Scientist: The target is an AMP-binding enzyme from Enterobacterales, possibly just one domain of it: MQIAKIYSLELENILSTYRGVREVAVIPTPSPVYGEEPVAFIVPDGQHHLTSEEILDWLKVKIARFKLPARIIFTRALPRTHNGKVSKQQLKTRLAESIITLSTEDKK

The starting binder is a 114-residue nanobody: QVQLVESGGGLVQAEGSLRLSCLVSGDIFGDYLMGWYRQAPGKQREFVARILDGVEKLYADSVRGRFTISKDNSKKTLYLQMGSLQPEDTAVYYCRLDFLGGYWGQGTQVTVSS

Modelled complex:
Amino acid sequence: MQIAKIYSLELENILSTYRGVREVAVIPTPSPVYGEEPVAFIVPDGQHHLTSEEILDWLKVKIARFKLPARIIFTRALPRTHNGKVSKQQLKTRLAESIITLSTEDKK
Amino acid sequence: QVQLVESGGGLVQAEGSLRLSCLVSGDIFGDYLMGWYRQAPGKQREFVARILDGVEKLYADSVRGRFTISKDNSKKTLYLQMGSLQPEDTAVYYCRLDFLGGYWGQGTQVTVSS
Repeated sequence: MQIAKIYSLELENILSTYRGVREVAVIPTPSPVYGEEPVAFIVPDGQHHLTSEEILDWLKVKIARFKLPARIIFTRALPRTHNGKVSKQQLKTRLAESIITLSTEDKK
Repeated sequence: QVQLVESGGGLVQAEGSLRLSCLVSGDIFGDYLMGWYRQAPGKQREFVARILDGVEKLYADSVRGRFTISKDNSKKTLYLQMGSLQPEDTAVYYCRLDFLGGYWGQGTQVTVSS
């Protein structure tokens, strides 16, 4: 869906300006309520303390609520393709594996 | 679901040492941002240290050089080795896991007597 891609670029641009963020990639992920929802992967610069709560609070005053990422995940590095570009496909795979694991554990 | 249980607090003399542990219950896939915070009476909770992916560490200026954060993924345990403790380090220490909206432990009391 084109809407999720548009918000991904907007979120990446805004999040990249937050003090302490070195890199960011935003991907769509399945949502049973909304169809898709954005998830942000953030690489901290290693000099500033970051939490998902403070970044979400900061975003809430900058963008509409429906554009907020559903989750913020911190990582040391973003995966890259052979051409050196961030691989959103590898991020989607990583996240899908995490969602499957959590769903299996929550089912009983 | 996911629970964090701190232990290892207690009463210690100034210049002493303690090691705090934070046991993570539940299956959390992968390495995530974990850290320690503390709250002294009448003050806001403040950042102490964090570790990302088990390797990248960051410390508050007030504890750098005295405290060491580490993580043992096989035991699902986060540690805080506290050395050269001072009365100003007296606080309730909280473990935090930043995954799926953040999780906090119940806290463990550290009291440093002069």

Where does it sit?

Colleague: Its CDR2 lies against the target's Pro44, the Gln47 to His49 loop, and Phe74 to Arg76. CDR3 reaches target Ser52, Phe74, Arg71 and Leu102, CDR1 touches Phe74 and Glu105, and the framework meets His49. Numbering is sequential along each chain, with no antibody scheme. All structures and binding effects here are model predictions, so experiments might show something different.

Scientist: What does D53F do in CDR2?

Colleague: Predicted affinity is far lower than for the starting design, our baseline. Binder Asp53 forms a salt bridge with target Arg76 and hydrogen-bonds to its backbone. Phenylalanine can do neither, which may be why the mutant has no reliable pose.

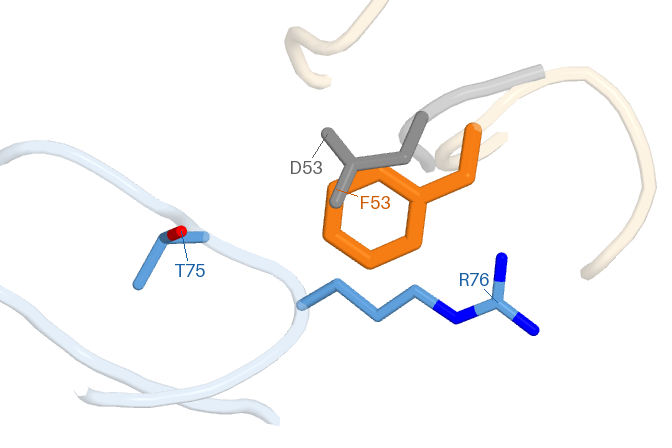
D53F near target Thr75 and Arg76, with the old side chain gray, the new one orange and target residues blue. In every panel, a dashed line is a polar contact in that particular model; the description keeps to bonds found in a majority of the models.

Scientist: And L58Y, further along that loop?

Colleague: It gives much lower predicted affinity. Binder Leu58 rests on target Gln47, His48 and His49. The mutant cannot be placed with confidence, but a long, rigid ring plausibly fits that loop poorly.

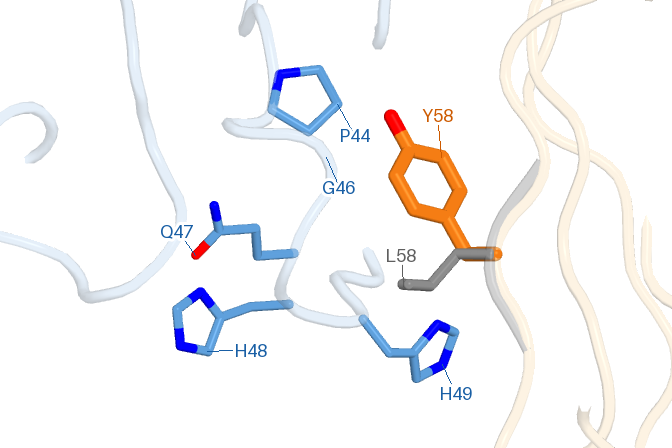
L58Y overlaid on the baseline pose, with target Pro44 and Gly46 to His49.

Scientist: How about L33I in CDR1?

Colleague: Predicted affinity is again far lower, and the binding position becomes uncertain. Binder Leu33 packs against target Phe74. Isoleucine is just as hydrophobic but branches nearer the backbone, so shape seems to matter here.

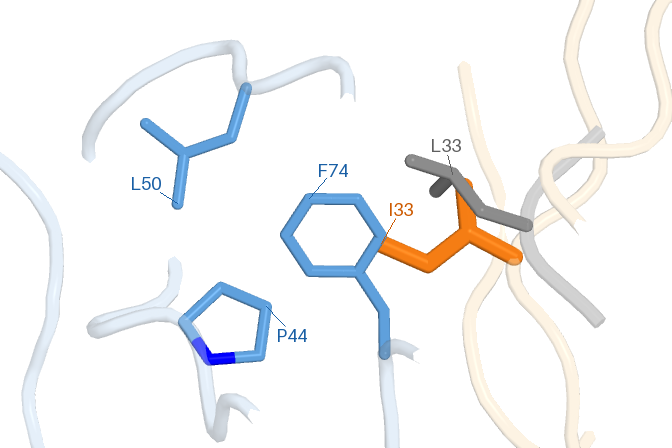
L33I beside target Pro44, Leu50 and Phe74.

Scientist: What happens with D98S in CDR3?

Colleague: That mutant has much lower predicted affinity. Binder Asp98 hydrogen-bonds to both the side chain and backbone of target Ser52 while touching Phe74. Serine is shorter and uncharged, and probably cannot keep that arrangement, though no dependable structure shows it.

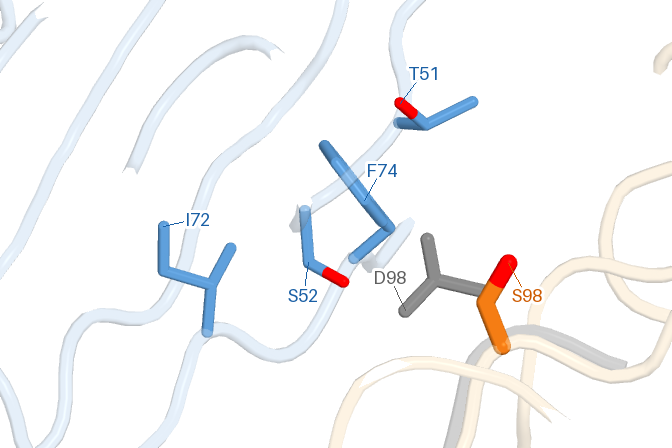
D98S overlaid on the baseline pose, with target Thr51, Ser52, Ile72 and Phe74.

Scientist: And threonine there, D98T?

Colleague: Far lower predicted affinity as well, with no settled pose. Threonine adds a methyl group but has only one hydroxyl, apparently a poor substitute for the two carboxylate oxygens available to target Ser52.

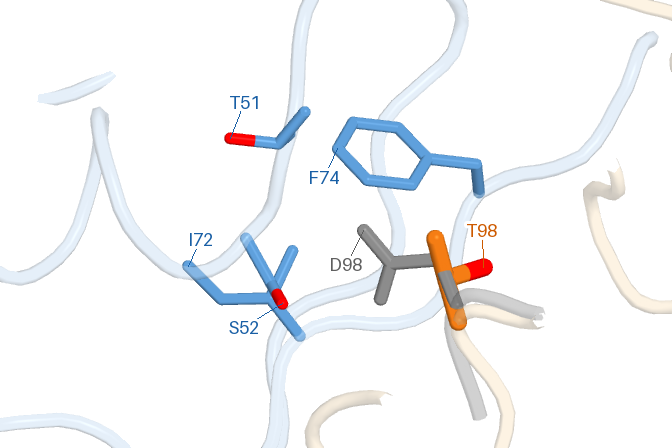
D98T overlaid on the baseline pose, with target Thr51, Ser52, Ile72 and Phe74.

Scientist: What about L52N in CDR2?

Colleague: The predicted affinity is far lower. Binder Leu52 lies across target Pro44, Phe74, Thr75 and Arg76. The mutant's placement is unreliable, but I suspect a polar amide is costly to bury against the proline and phenylalanine rings.

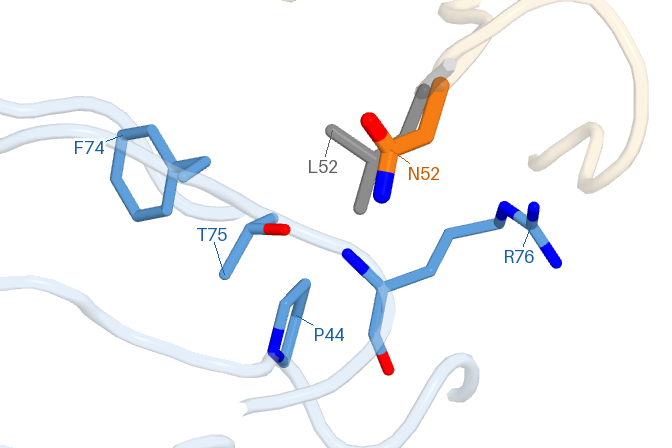
L52N overlaid on the baseline pose, with target Pro44 and Phe74 to Arg76.

Scientist: How does L58I fare?

Colleague: It leaves predicted affinity much lower and the pose in doubt. Moving the branch point may spoil leucine's fit along target Gln47 to His49, even though the size is unchanged.

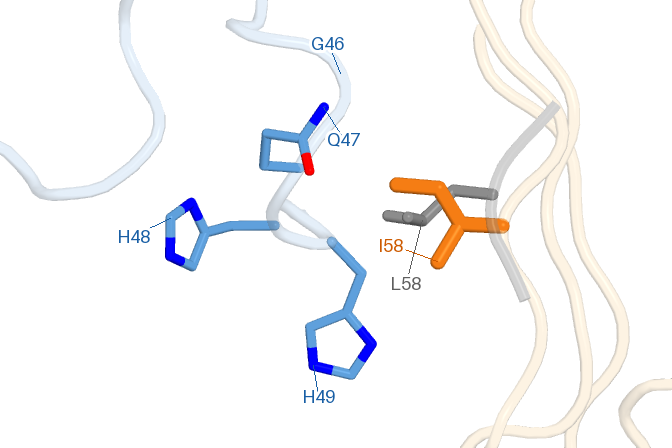
L58I beside target Gly46 to His49.

Scientist: What does Y32R do in CDR1?

Colleague: Predicted affinity is about the same, so the baseline stays. Binder Tyr32 only grazes target Ser98, so there is little to lose. The arginine comes near the like charge of target Arg71, and binder Asp98 gains contact with target Thr51, with no clear net effect.

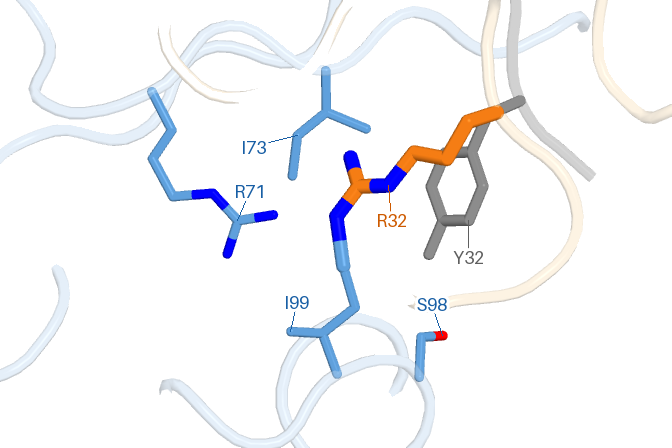
Y32R near target Arg71, Ile73, Ser98 and Ile99.

Scientist: And V55I/D98N together?

Colleague: For that pair, predicted affinity is far lower and no trustworthy pose emerges. Binder Val55, in CDR2, normally leans on target Arg76. Asparagine keeps aspartate's size but removes the charge facing target Ser52. That would fit the other results at 98, but either replacement could be responsible.

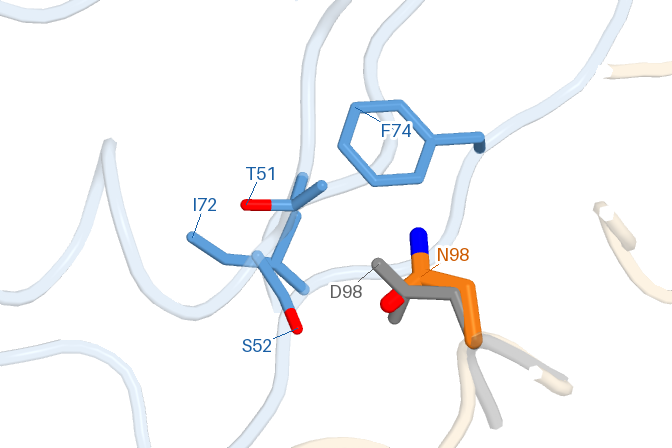
D98N overlaid on the baseline pose, with target Thr51, Ser52, Ile72 and Phe74.

Scientist: What comes of L33F/L52Y?

Colleague: Lower predicted affinity. Binder Phe33 spreads over target Pro44, Phe74 and Thr75, while binder Tyr52 makes no lasting contact. The pose shifts: binder Asp31 gains hydrogen bonds to target Thr75 and the Arg76 backbone, but binder Asp53 loses its bond to that backbone, and Val55 and Glu56 come off the arginine. Two rings may be too bulky for the patch the leucines share.

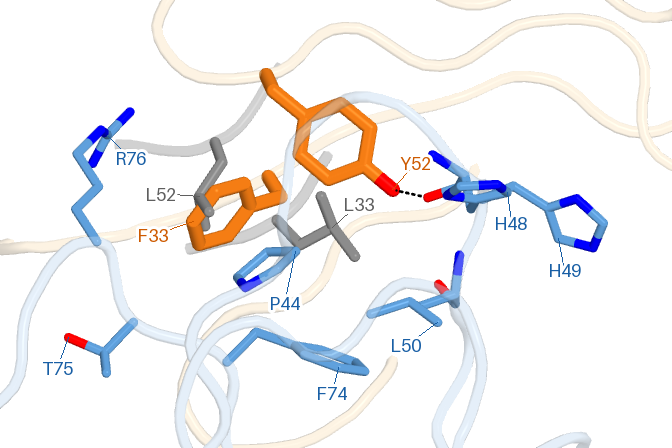
L33F/L52Y with target Pro44, His48 to Leu50 and Phe74 to Arg76.

Scientist: And L52S/G101R?

Colleague: This mutant's predicted affinity is much lower, and its position is unresolved. Serine would give up most of leucine's packing around target Pro44 and Phe74. Binder Gly101 has no steady contact, but arginine could disturb CDR3, so the blame cannot be assigned.

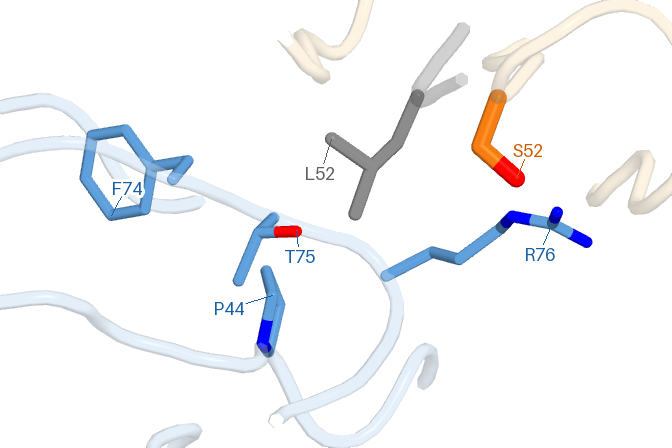
L52S beside target Pro44 and Phe74 to Arg76.

Scientist: What about G26M/D98E?

Colleague: Predicted affinity is higher, and this becomes the baseline. Binder Met26, in CDR1, packs on target Glu105, where glycine made no steady contact. Binder Glu98 keeps both hydrogen bonds to target Ser52 and the Phe74 contact, and also reaches Thr51.

The pose shifts too. Binder Asp31 bonds to target Thr75 and the Arg76 backbone, and binder Tyr37 meets target Thr51. Binder Asp27 leaves target Glu105, binder Leu52 leaves Phe74, and binder Asp53 loses its backbone bond. A longer carboxylate seems compatible with this site, but the credit belongs to the pair.

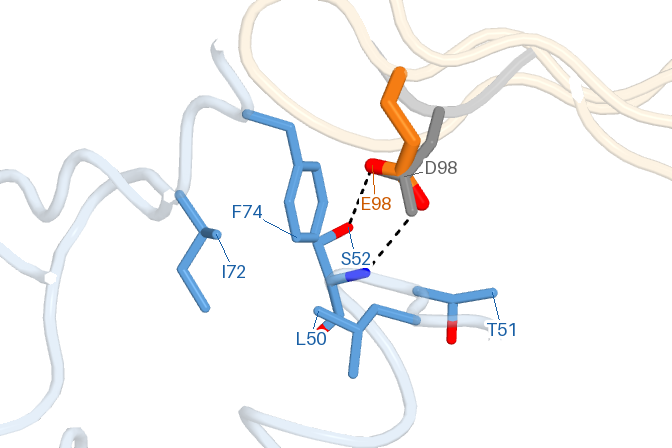
D98E with target Leu50 to Ser52, Ile72 and Phe74.

Scientist: Does G102A in CDR3 change anything?

Colleague: Predicted affinity is essentially unchanged, so it is not kept. The glycine barely reaches target Ser52, and the alanine only brushes target Glu53. Nearby changes seem to cancel: for example, binder Asp31 gains a salt bridge with target Arg94, while binder Arg96 loses a hydrogen bond to target Ser52 and binder Glu98 nears the like charge of target Glu53.

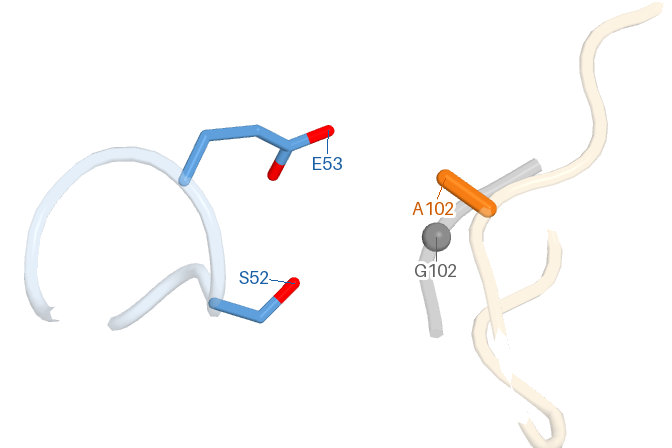
G102A beside target Ser52 and Glu53.

Scientist: And R96H, at the base of CDR3?

Colleague: It has higher predicted affinity and joins the baseline. Binder Arg96 packs on target Thr51, hydrogen-bonds to Ser52 and forms a salt bridge with Glu53. Histidine keeps only the packing, while binder Tyr37 trades its Thr51 contact for a hydrogen bond to target His49. Those contacts do not explain the gain, though a compact ring may be easier to accommodate.

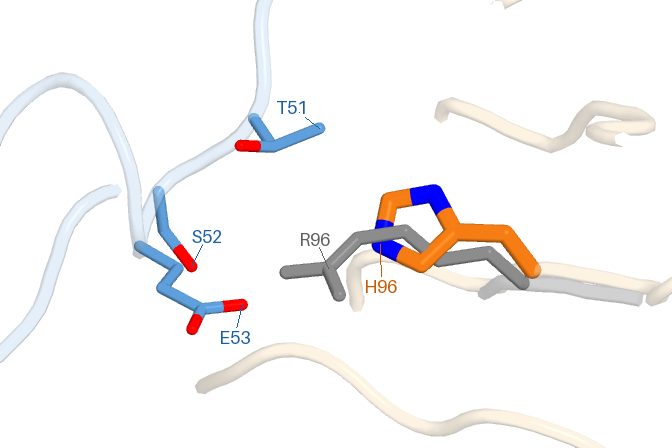
R96H beside target Thr51, Ser52 and Glu53.

Scientist: What does E98T do on this baseline?

Colleague: Predicted affinity is far lower, without a credible pose. Binder Glu98 packs on target Thr51, Ser52 and Phe74 and bonds twice to Ser52. Threonine lacks its reach and charge, reinforcing the inference that this spot needs a carboxylate.

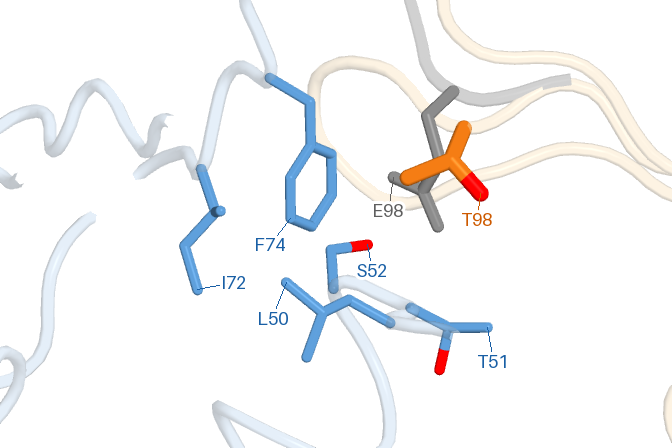
E98T overlaid on the baseline pose, with target Leu50 to Ser52, Ile72 and Phe74.

Scientist: And G102A, now alongside His96?

Colleague: This time predicted affinity is higher, and the alanine is carried forward. Where glycine skims target Ser52, the alanine packs on target Glu53. Binder Trp104 gains a hydrogen bond to that glutamate, binder Glu56 forms a salt bridge with target Arg76, and binder Tyr37 regains target Thr51. Only position 96 differs from the earlier G102A mutant, so removing the arginine may free target Glu53 for new partners.

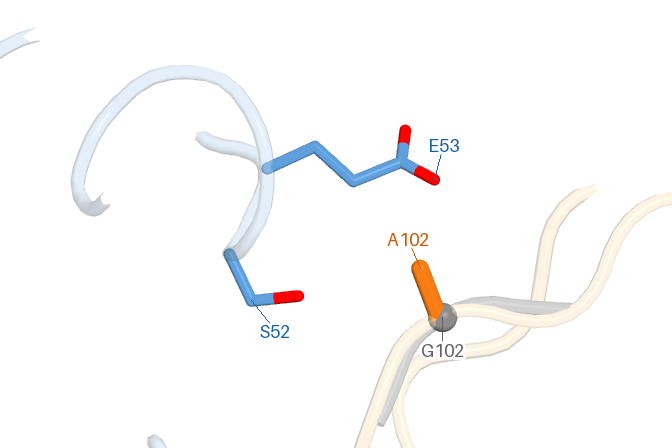
G102A in the His96 background, beside target Ser52 and Glu53.

Scientist: How about L58Q?

Colleague: The result is lower predicted affinity. Binder Gln58 touches target Gln47 and hydrogen-bonds to its backbone, but gives up leucine's packing on His48 and His49. Binder Glu56 also loses its salt bridge, although binder Val2 gains contact with target Glu105. One hydrogen bond apparently does not repay the broader fit.

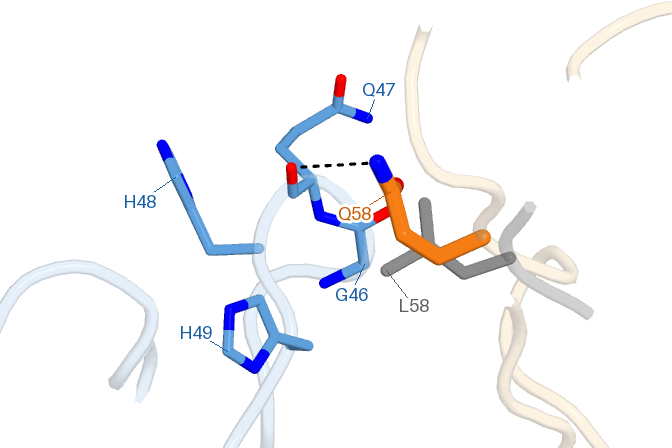
L58Q beside target Gly46 to His49.

Scientist: What happens with D53Y?

Colleague: Predicted affinity is lower. Binder Asp53 packs and pairs its charge with target Arg76, whereas tyrosine hardly touches it. Binder Asp31 moves against the arginine, and binder Leu58 slips off target His49. As with phenylalanine, a ring seems unable to stand in for the acid.

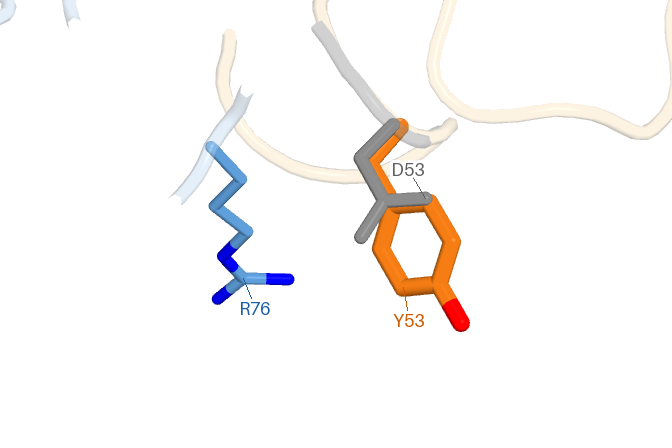
D53Y beside target Arg76.

Scientist: And L33A/L58I?

Colleague: Together they give far lower predicted affinity and no convincing placement. Alanine probably falls short of target Phe74, and isoleucine reshapes the contact with the target's Gln47 to His49 loop. L58I is already damaging alone on the starting design, so this says little about the alanine.

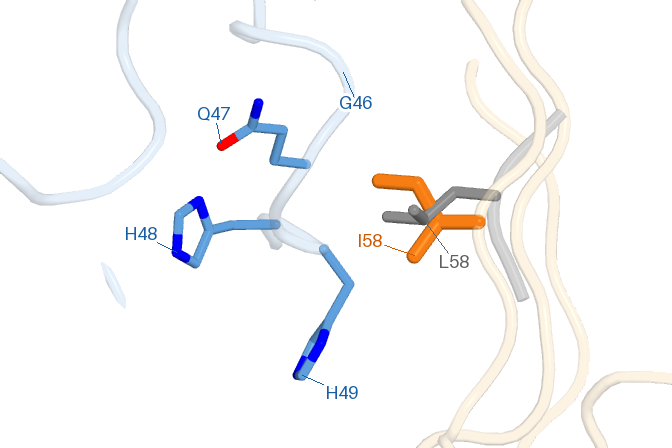
L58I beside target Gly46 to His49.

Scientist: Which design comes out best overall?

Colleague: The one carrying G26M/R96H/D98E/G102A, with far higher predicted affinity than the start and a confidently modelled interface: QVQLVESGGGLVQAEGSLRLSCLVSMDIFGDYLMGWYRQAPGKQREFVARILDGVEKLYADSVRGRFTISKDNSKKTLYLQMGSLQPEDTAVYYCHLEFLGAYWGQGTQVTVSS

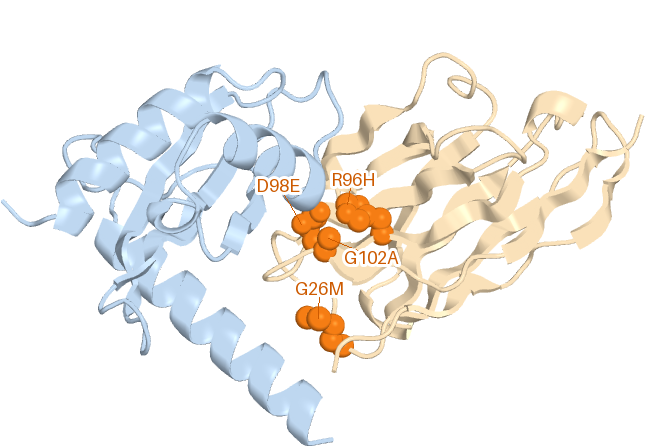
The final complex, with the target pale blue, the binder pale orange and side chains that differ from the start as orange spheres.

Scientist: So what does this target want from a binder?

Colleague: The predictions favor two acidic anchors: a carboxylate at binder 98 for target Ser52, and aspartate at binder 53 for target Arg76, supported by binder Glu56. They also favor leucine at binder 33, 52 and 58, fitting target Phe74, the Pro44 and Thr75 patch, and the Gln47 to His49 loop respectively.

Near target Thr51 and Glu53, they prefer histidine at binder 96, with alanine at 102 helping only once the histidine is present. Methionine at binder 26 covers target Glu105, though its own contribution is unknown. In the final model, binder Tyr37 and Phe47 also rest on target His49, and binder Phe99 and Leu100 cover the target helix from Ser98 to Leu102, but none of those four is varied.

The predictions argue against neutral residues at the acidic anchors, and against making the three leucines polar, aromatic or differently branched. An added hydrogen bond or salt bridge is no guarantee of higher predicted affinity, so judge each replacement together with its neighbors.